# A nanobody against a VOC domain protein

The starting design is a nanobody that lays its binding loops across several strands and adjoining loops of its target, a VOC domain-containing protein from Actinomycetes. None of these nanobodies has been made or assayed, so every structure and binding effect here is a prediction.

Target sequence: MTPLNLIVLYVADIDSSRNFYAALGLPFTQEKHGAGPIHYSTELPGGAVLELYPRGGSASSRARLGFTVTDLPAAIAALQEVTPGALLRAPADLAYGHVAVVKDPDGNKIELVAA

Starting nanobody: QVQLAESGGGLVQPGGSLRLSCSASGGDLDILEMGWYRQAPGKQRELVASISFRAIPKTNYADSVKGRFTISRDNVEKRVYLEMNNLKPEDTAVYYCNAFDDEGEYWGQGTQVTVSS

Residues are numbered sequentially along each chain, without an antibody numbering scheme. In CDR1, the binder's Leu32 and Glu33 rest against target Leu94, while Asp30 pairs with target Lys109. In CDR2, Ser52, Arg54 and Lys58 gather around target Tyr96. CDR3 runs from Phe100, against target Arg89, Ala92 and Leu94, to Asp102, which forms salt bridges with target Arg64 and Lys109.

Each step makes one or two swaps in the parent, the best design so far, and is judged against it.

## Around target Leu94 and Ala95

Step 1, Glu33→Trp in CDR1, brings a large predicted loss. Glu33 lies against target Leu94 and Ala95 and hydrogen-bonds to the Ala95 backbone. With tryptophan, the nanobody cannot be placed reliably, so there are no new contacts to read. The bulky ring may simply not fit. The parent keeps Glu33.

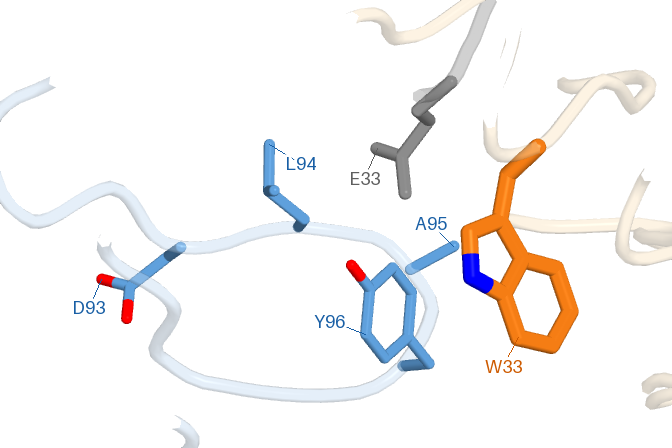
Glu33→Trp near target Leu94 and Ala95, with the old side chain gray, the new one orange and target residues blue. Only one of the repeated predictions is pictured each time, with dashes for its possible hydrogen bonds; the description keeps to bonds found in a majority of the models.

Step 2 is Thr59→Met in CDR2, and computed binding stays about level. Threonine only grazes target Ala95, and the longer methionine does no more, suggesting that this position lies at the margin of the interface. The swap is not kept.

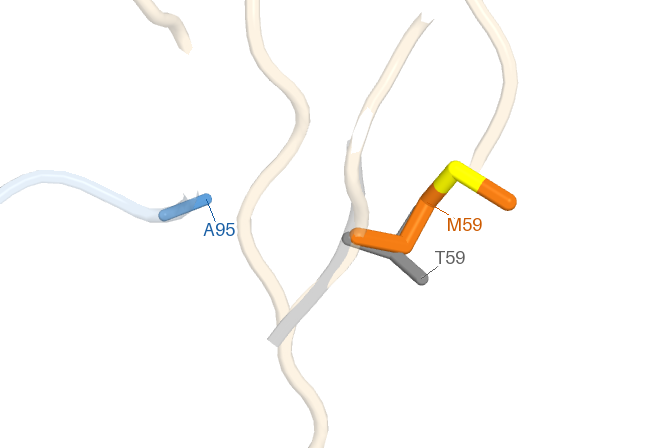
Thr59→Met beside target Ala95.

In step 3, Glu33→Gln is computed to be favorable. Glutamine keeps the contacts with target Leu94 and Ala95 and the backbone hydrogen bond, while the binder's Phe100 slips off target Arg89. The likely benefit is the removal of charge: a carboxylate is costly to draw out of water beside nonpolar side chains, whereas an amide of nearly the same shape can still hydrogen-bond. The Gln33 design becomes the parent.

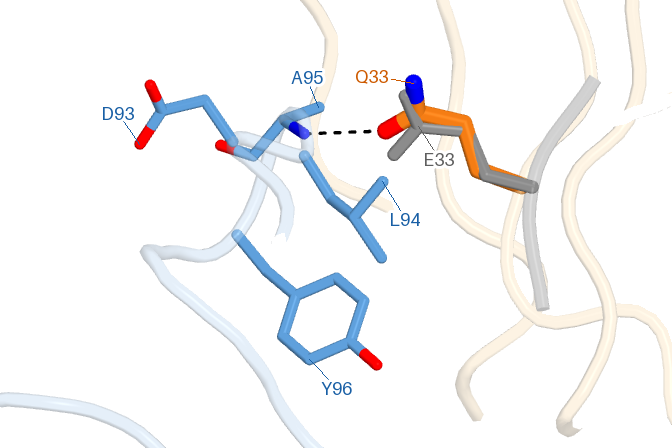
Glu33→Gln with target Asp93, Leu94, Ala95 and Tyr96.

## CDR3 along target Arg89 and Lys109

With Asp102→Gly in step 4, computed binding goes down sharply. Aspartate forms salt bridges with target Arg64 and Lys109 and sits against Val101, but glycine only brushes this area. The binder's Glu103 also leaves target Leu88. Asp30 picks up Arg64 and Phe100 regains Arg89, which apparently cannot make up for removing an acid from between positive charges. Asp102 stays.

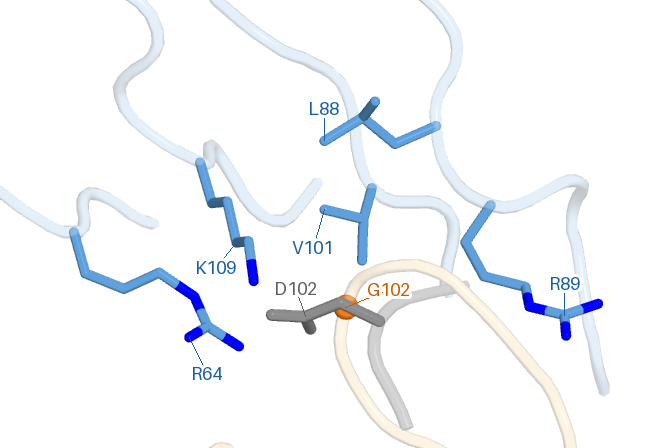
Asp102→Gly among target Arg64, Val101 and Lys109.

Phe100→Met, step 5, is computed to be roughly neutral. Phenylalanine touches target Ala92 and Leu94, and methionine holds on to Leu94 alone. The Ala92 contact therefore seems to matter little, and the parent is unchanged.

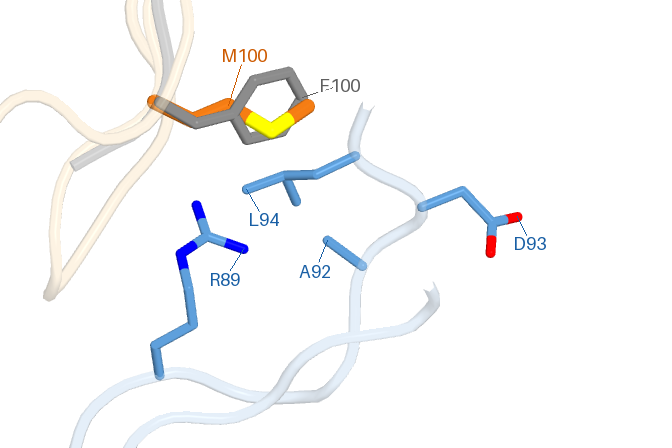
Phe100→Met near target Ala92 and Leu94.

Step 6 combines Thr59→Leu with Glu103→Tyr, for no clear predicted gain or loss. Leu59 skims target Ala95 just as threonine does. Tyr103 keeps glutamate's contact with target Leu88 and reaches Lys109 with a hydrogen bond, and Phe100 returns to Arg89. Added contacts do not necessarily improve a design, and neither swap is carried forward.

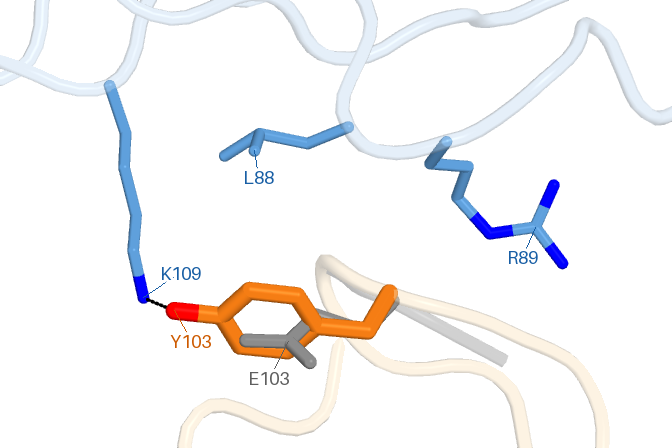
Glu103→Tyr with target Leu88, Arg89 and Lys109.

Step 7 pairs Asp30→Glu in CDR1 with Asp102→Tyr, and the result is computed to be unfavorable. The longer Glu30 keeps the salt bridge to target Lys109 and adds one to Arg64, while the binder's Glu103 also engages Lys109. Tyr102 lies against target Arg64, Val101, Lys109 and Glu111 but cannot form aspartate's salt bridges. Given step 4, losing Asp102 is the likelier cause, though the swaps are not separated. Both are dropped.

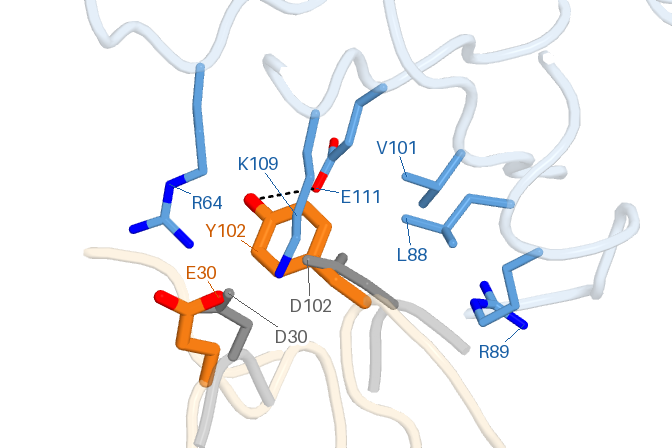
Asp102→Tyr and Asp30→Glu around target Arg64, Val101, Lys109 and Glu111.

Step 8, Phe100→His, yields a predicted gain. Histidine gives up target Ala92, stays against Leu94, and now both touches and hydrogen-bonds to Arg89. Its ring offers a flat face to the leucine and a nitrogen that can accept a hydrogen bond. That acceptor, which phenylalanine lacks and methionine supplies poorly, plausibly explains the gain. His100 joins Gln33 in the parent.

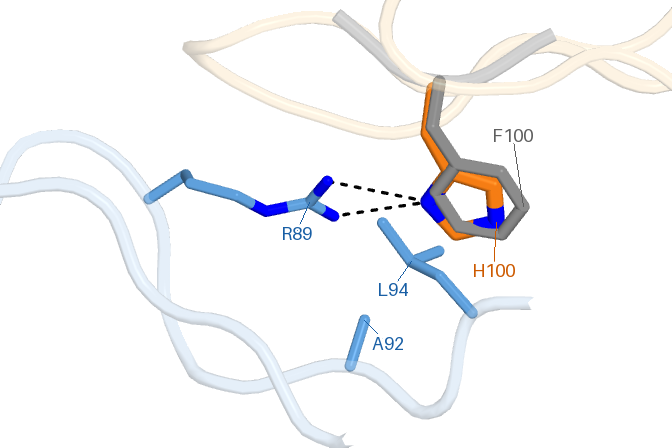
Phe100→His with target Arg89, Ala92 and Leu94.

For step 9, Gln33→Leu together with His100→Tyr, the predicted loss is large. No dependable binding arrangement emerges. Leucine's side chain cannot reproduce glutamine's hydrogen bond to the target Ala95 backbone, and tyrosine is longer than the histidine that meets Arg89. Either or both could be responsible, and the parent stands.

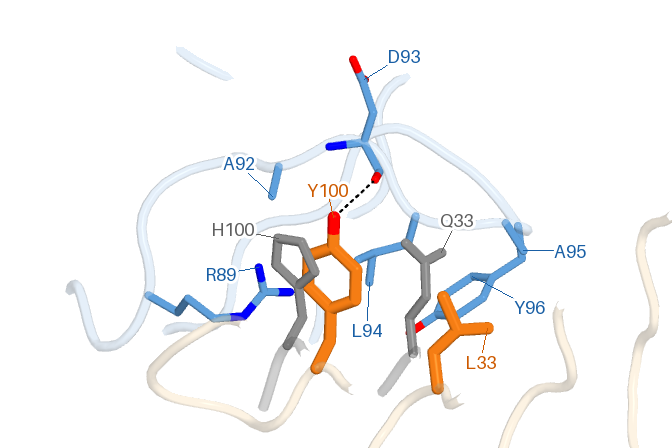
His100→Tyr and Gln33→Leu near target Arg89, Leu94 and Ala95.

Computed binding goes down with His100→Thr in step 10. Threonine still touches target Arg89 and Leu94 but makes no hydrogen bond to the arginine. A salt bridge present in the parent, from the binder's Asp28 to target Lys109, also disappears. Being polar seems insufficient at position 100: the polar group probably has to reach Arg89 at a suitable angle. His100 is retained.

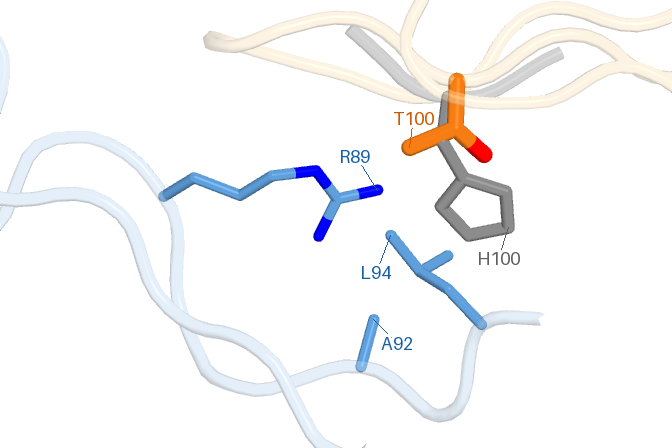
His100→Thr beside target Arg89 and Leu94.

## Target Tyr96 and the charged patch

Step 11 makes the CDR2 swap Arg54→Tyr, which is computed to be strongly unfavorable. Arginine lies against target Tyr96, hydrogen-bonds to it and forms a salt bridge with Glu111, although it also sits close to the like charge of Arg64. Tyrosine would relieve that repulsion, yet the model finds no trustworthy way to seat this variant. Arginine's attractions appear to outweigh its awkward neighbor, and it stays.

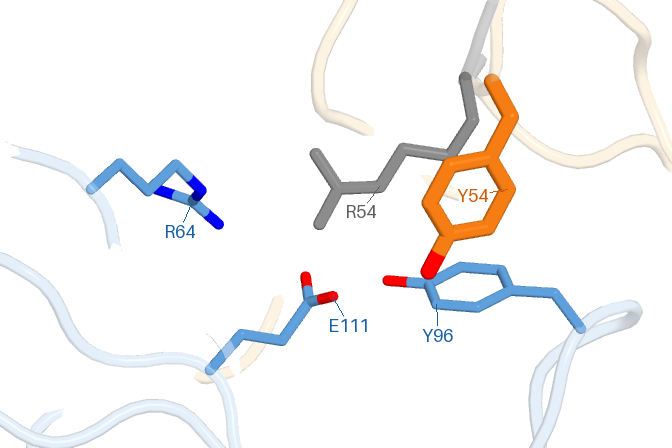
Arg54→Tyr, laid onto the parent's pose, with target Arg64, Tyr96 and Glu111.

A predicted loss follows Gly104→Asn in CDR3, step 12. Both residues make only glancing contact with target Arg89, so the local contacts do not explain it. Elsewhere, the binder's Asp28 loses target Lys109 and Asp102 loses Val101. Glycine may allow a backbone shape that positions the rest of the loop. The swap is discarded.

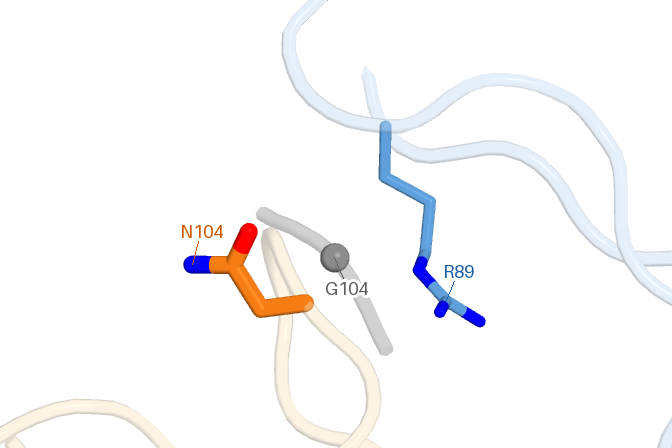
Gly104→Asn beside target Arg89.

In step 13, Arg54→Phe sends computed binding far down. Phenylalanine could in principle stack against target Tyr96, but it offers neither arginine's hydrogen bond nor a charge for Glu111. As with tyrosine, the placement is too uncertain to interpret. An aromatic ring seems a poor substitute here, and the parent keeps Arg54.

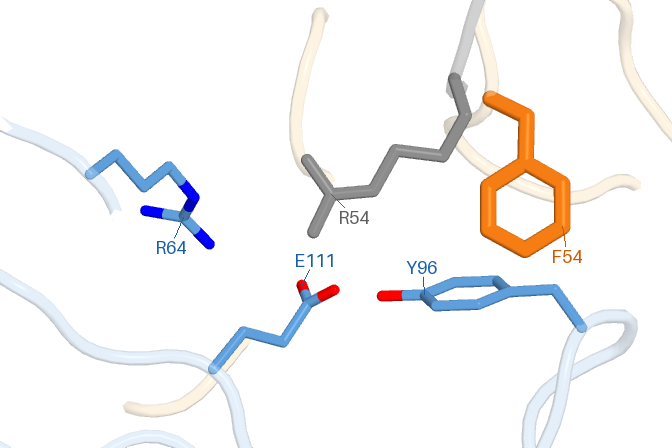
Arg54→Phe, superimposed on the parent's pose, near target Arg64, Tyr96 and Glu111.

Step 14, Asp102→Glu, is computed to be very unfavorable. Glutamate still forms salt bridges with target Arg64 and Lys109, but it loses the contact with Val101. The binder's Asp28 and Asp30 both let go of Lys109, with Asp30 turning to Arg64, and Arg54 is no longer close to Arg64. One extra methylene apparently rearranges the charged network. Read alongside glycine and tyrosine, this suggests that position 102 needs aspartate's length as well as its charge. Asp102 remains.

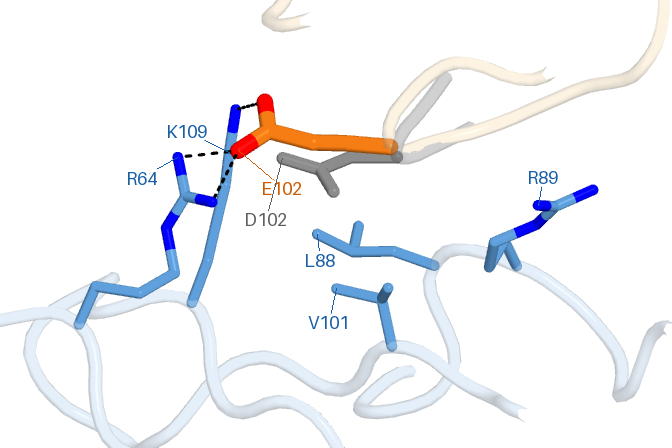
Asp102→Glu among target Arg64, Val101 and Lys109.

Arg54→Tyr and His100→Phe together make step 15, a large predicted loss. This time the contacts can be read. Tyr54 rests on target Tyr96 and hydrogen-bonds to Arg64 and Glu111, but arginine's salt bridge is gone. Phe100 touches target Arg89, Ala92 and Leu94 without histidine's hydrogen bond. Steps 8 and 11 favor the parent's residue at each position, so both swaps probably contribute. Neither is kept.

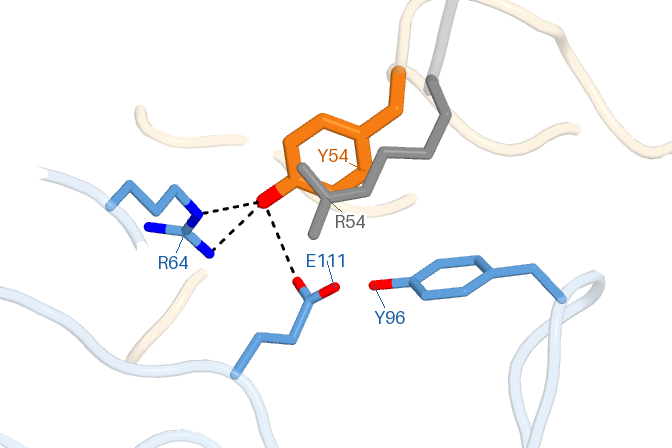
Arg54→Tyr with target Arg64, Tyr96 and Glu111.

## The target loop around Ala95

Step 16 joins Leu32→Thr with Gln33→Leu in CDR1, and computed binding drops steeply. In the parent, both positions lean on target Leu94, and Gln33 bonds to the Ala95 backbone. The variant has no reliable modelled placement. Threonine offers less nonpolar surface, and leucine removes the amide. Leu33 also appears in step 9, which makes it a suspect, but it is never tried alone. The parent is unchanged.

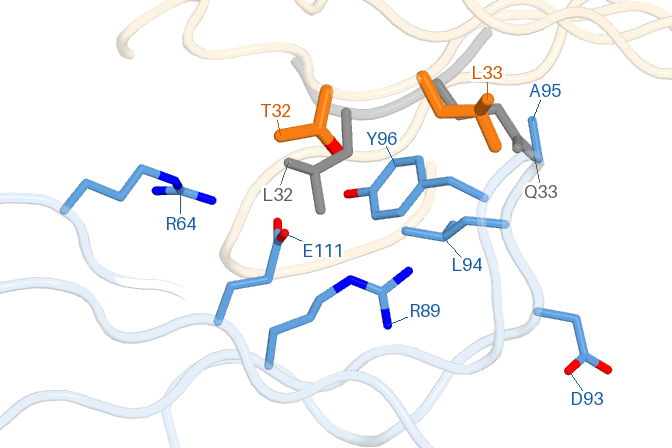
Leu32→Thr and Gln33→Leu near target Leu94, Ala95 and Tyr96.

The swaps in step 17, Ser52→Thr and Gly104→Phe, are jointly computed to be unfavorable. Thr52 keeps serine's contact with target Tyr96 and adds Ala95, while Phe104 makes a backbone hydrogen bond to Arg89, which glycine only skirts in the parent. Farther off, the binder's Asp28 and Asp30 lose target Lys109, and Arg54 is no longer near Arg64. The lost salt bridges may outweigh the local additions. This echoes step 12, though Thr52 could share the responsibility, and both swaps are set aside.

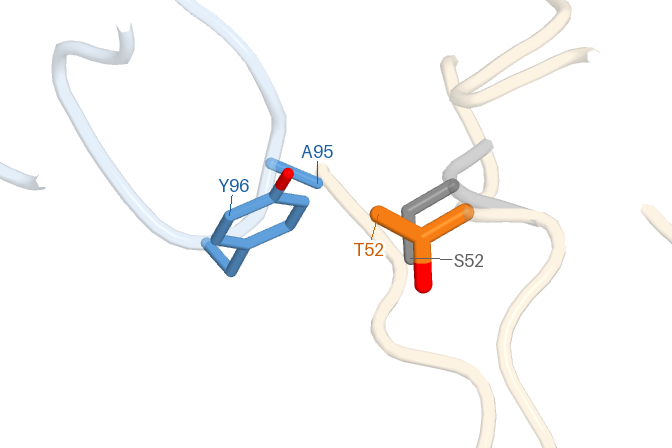
Ser52→Thr beside target Ala95 and Tyr96.

With Ser50→Arg in CDR2 and Asp101→Asn in CDR3, step 18, computed binding goes up. Serine hardly reaches target Ala95, whereas arginine extends along Leu94 and Ala95 and hydrogen-bonds to the Asp93 backbone. Asn101 keeps aspartate's backbone hydrogen bond to target Arg89, and the binder's Arg54 is no longer close to Arg64. Arginine's reach is an appealing explanation, but neither swap is tested alone, so the gain belongs to the pair. Both are kept.

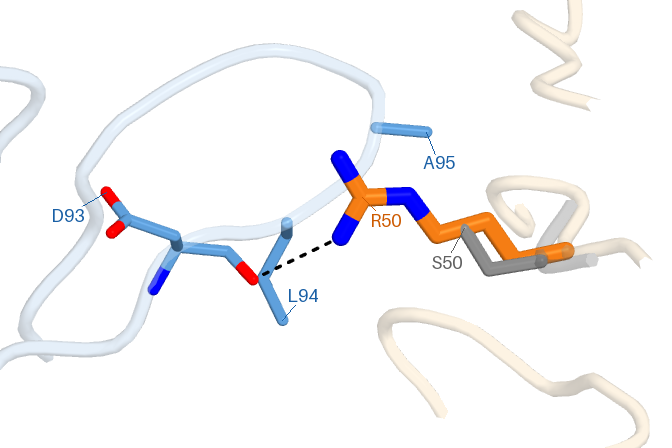
Ser50→Arg with target Asp93, Leu94 and Ala95.

## What the target wants

The best design carries Glu33→Gln, Ser50→Arg, Phe100→His and Asp101→Asn. Its predicted binding is far better than that of the starting design, and its interface is modelled with confidence.

Final nanobody: QVQLAESGGGLVQPGGSLRLSCSASGGDLDILQMGWYRQAPGKQRELVARISFRAIPKTNYADSVKGRFTISRDNVEKRVYLEMNNLKPEDTAVYYCNAHNDEGEYWGQGTQVTVSS

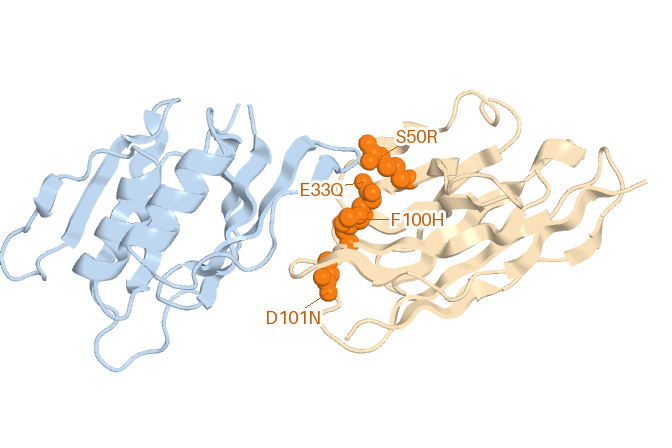
The whole final complex, with the target pale blue, the binder pale orange and side chains that differ from the start as orange spheres.

At target Asp93, Leu94 and Ala95, the predictions favor side chains that cover nonpolar surface while hydrogen-bonding to the backbone. The binder's Gln33 does this without a charge, beside Leu32. Arg50 does it too, although its benefit is only seen together with Asn101. At position 100, they favor histidine, which touches target Leu94 and hydrogen-bonds to Arg89.

Between target Arg64 and Lys109, they favor a short acid, Asp102, with the binder's Asp28 and Asp30 also pairing with Lys109. Beside target Tyr96, they favor arginine at position 54 over an aromatic ring, even though the final model retains only its packing against Tyr96, so the Glu111 salt bridge may not be the whole reason.

The predictions argue against tryptophan at 33 and, less directly, leucine there. They also disfavor replacing Asp102, even with glutamate, or giving Gly104 a side chain. Positions 59 and 103 appear tolerant, but the swaps tried there bring no computed gain.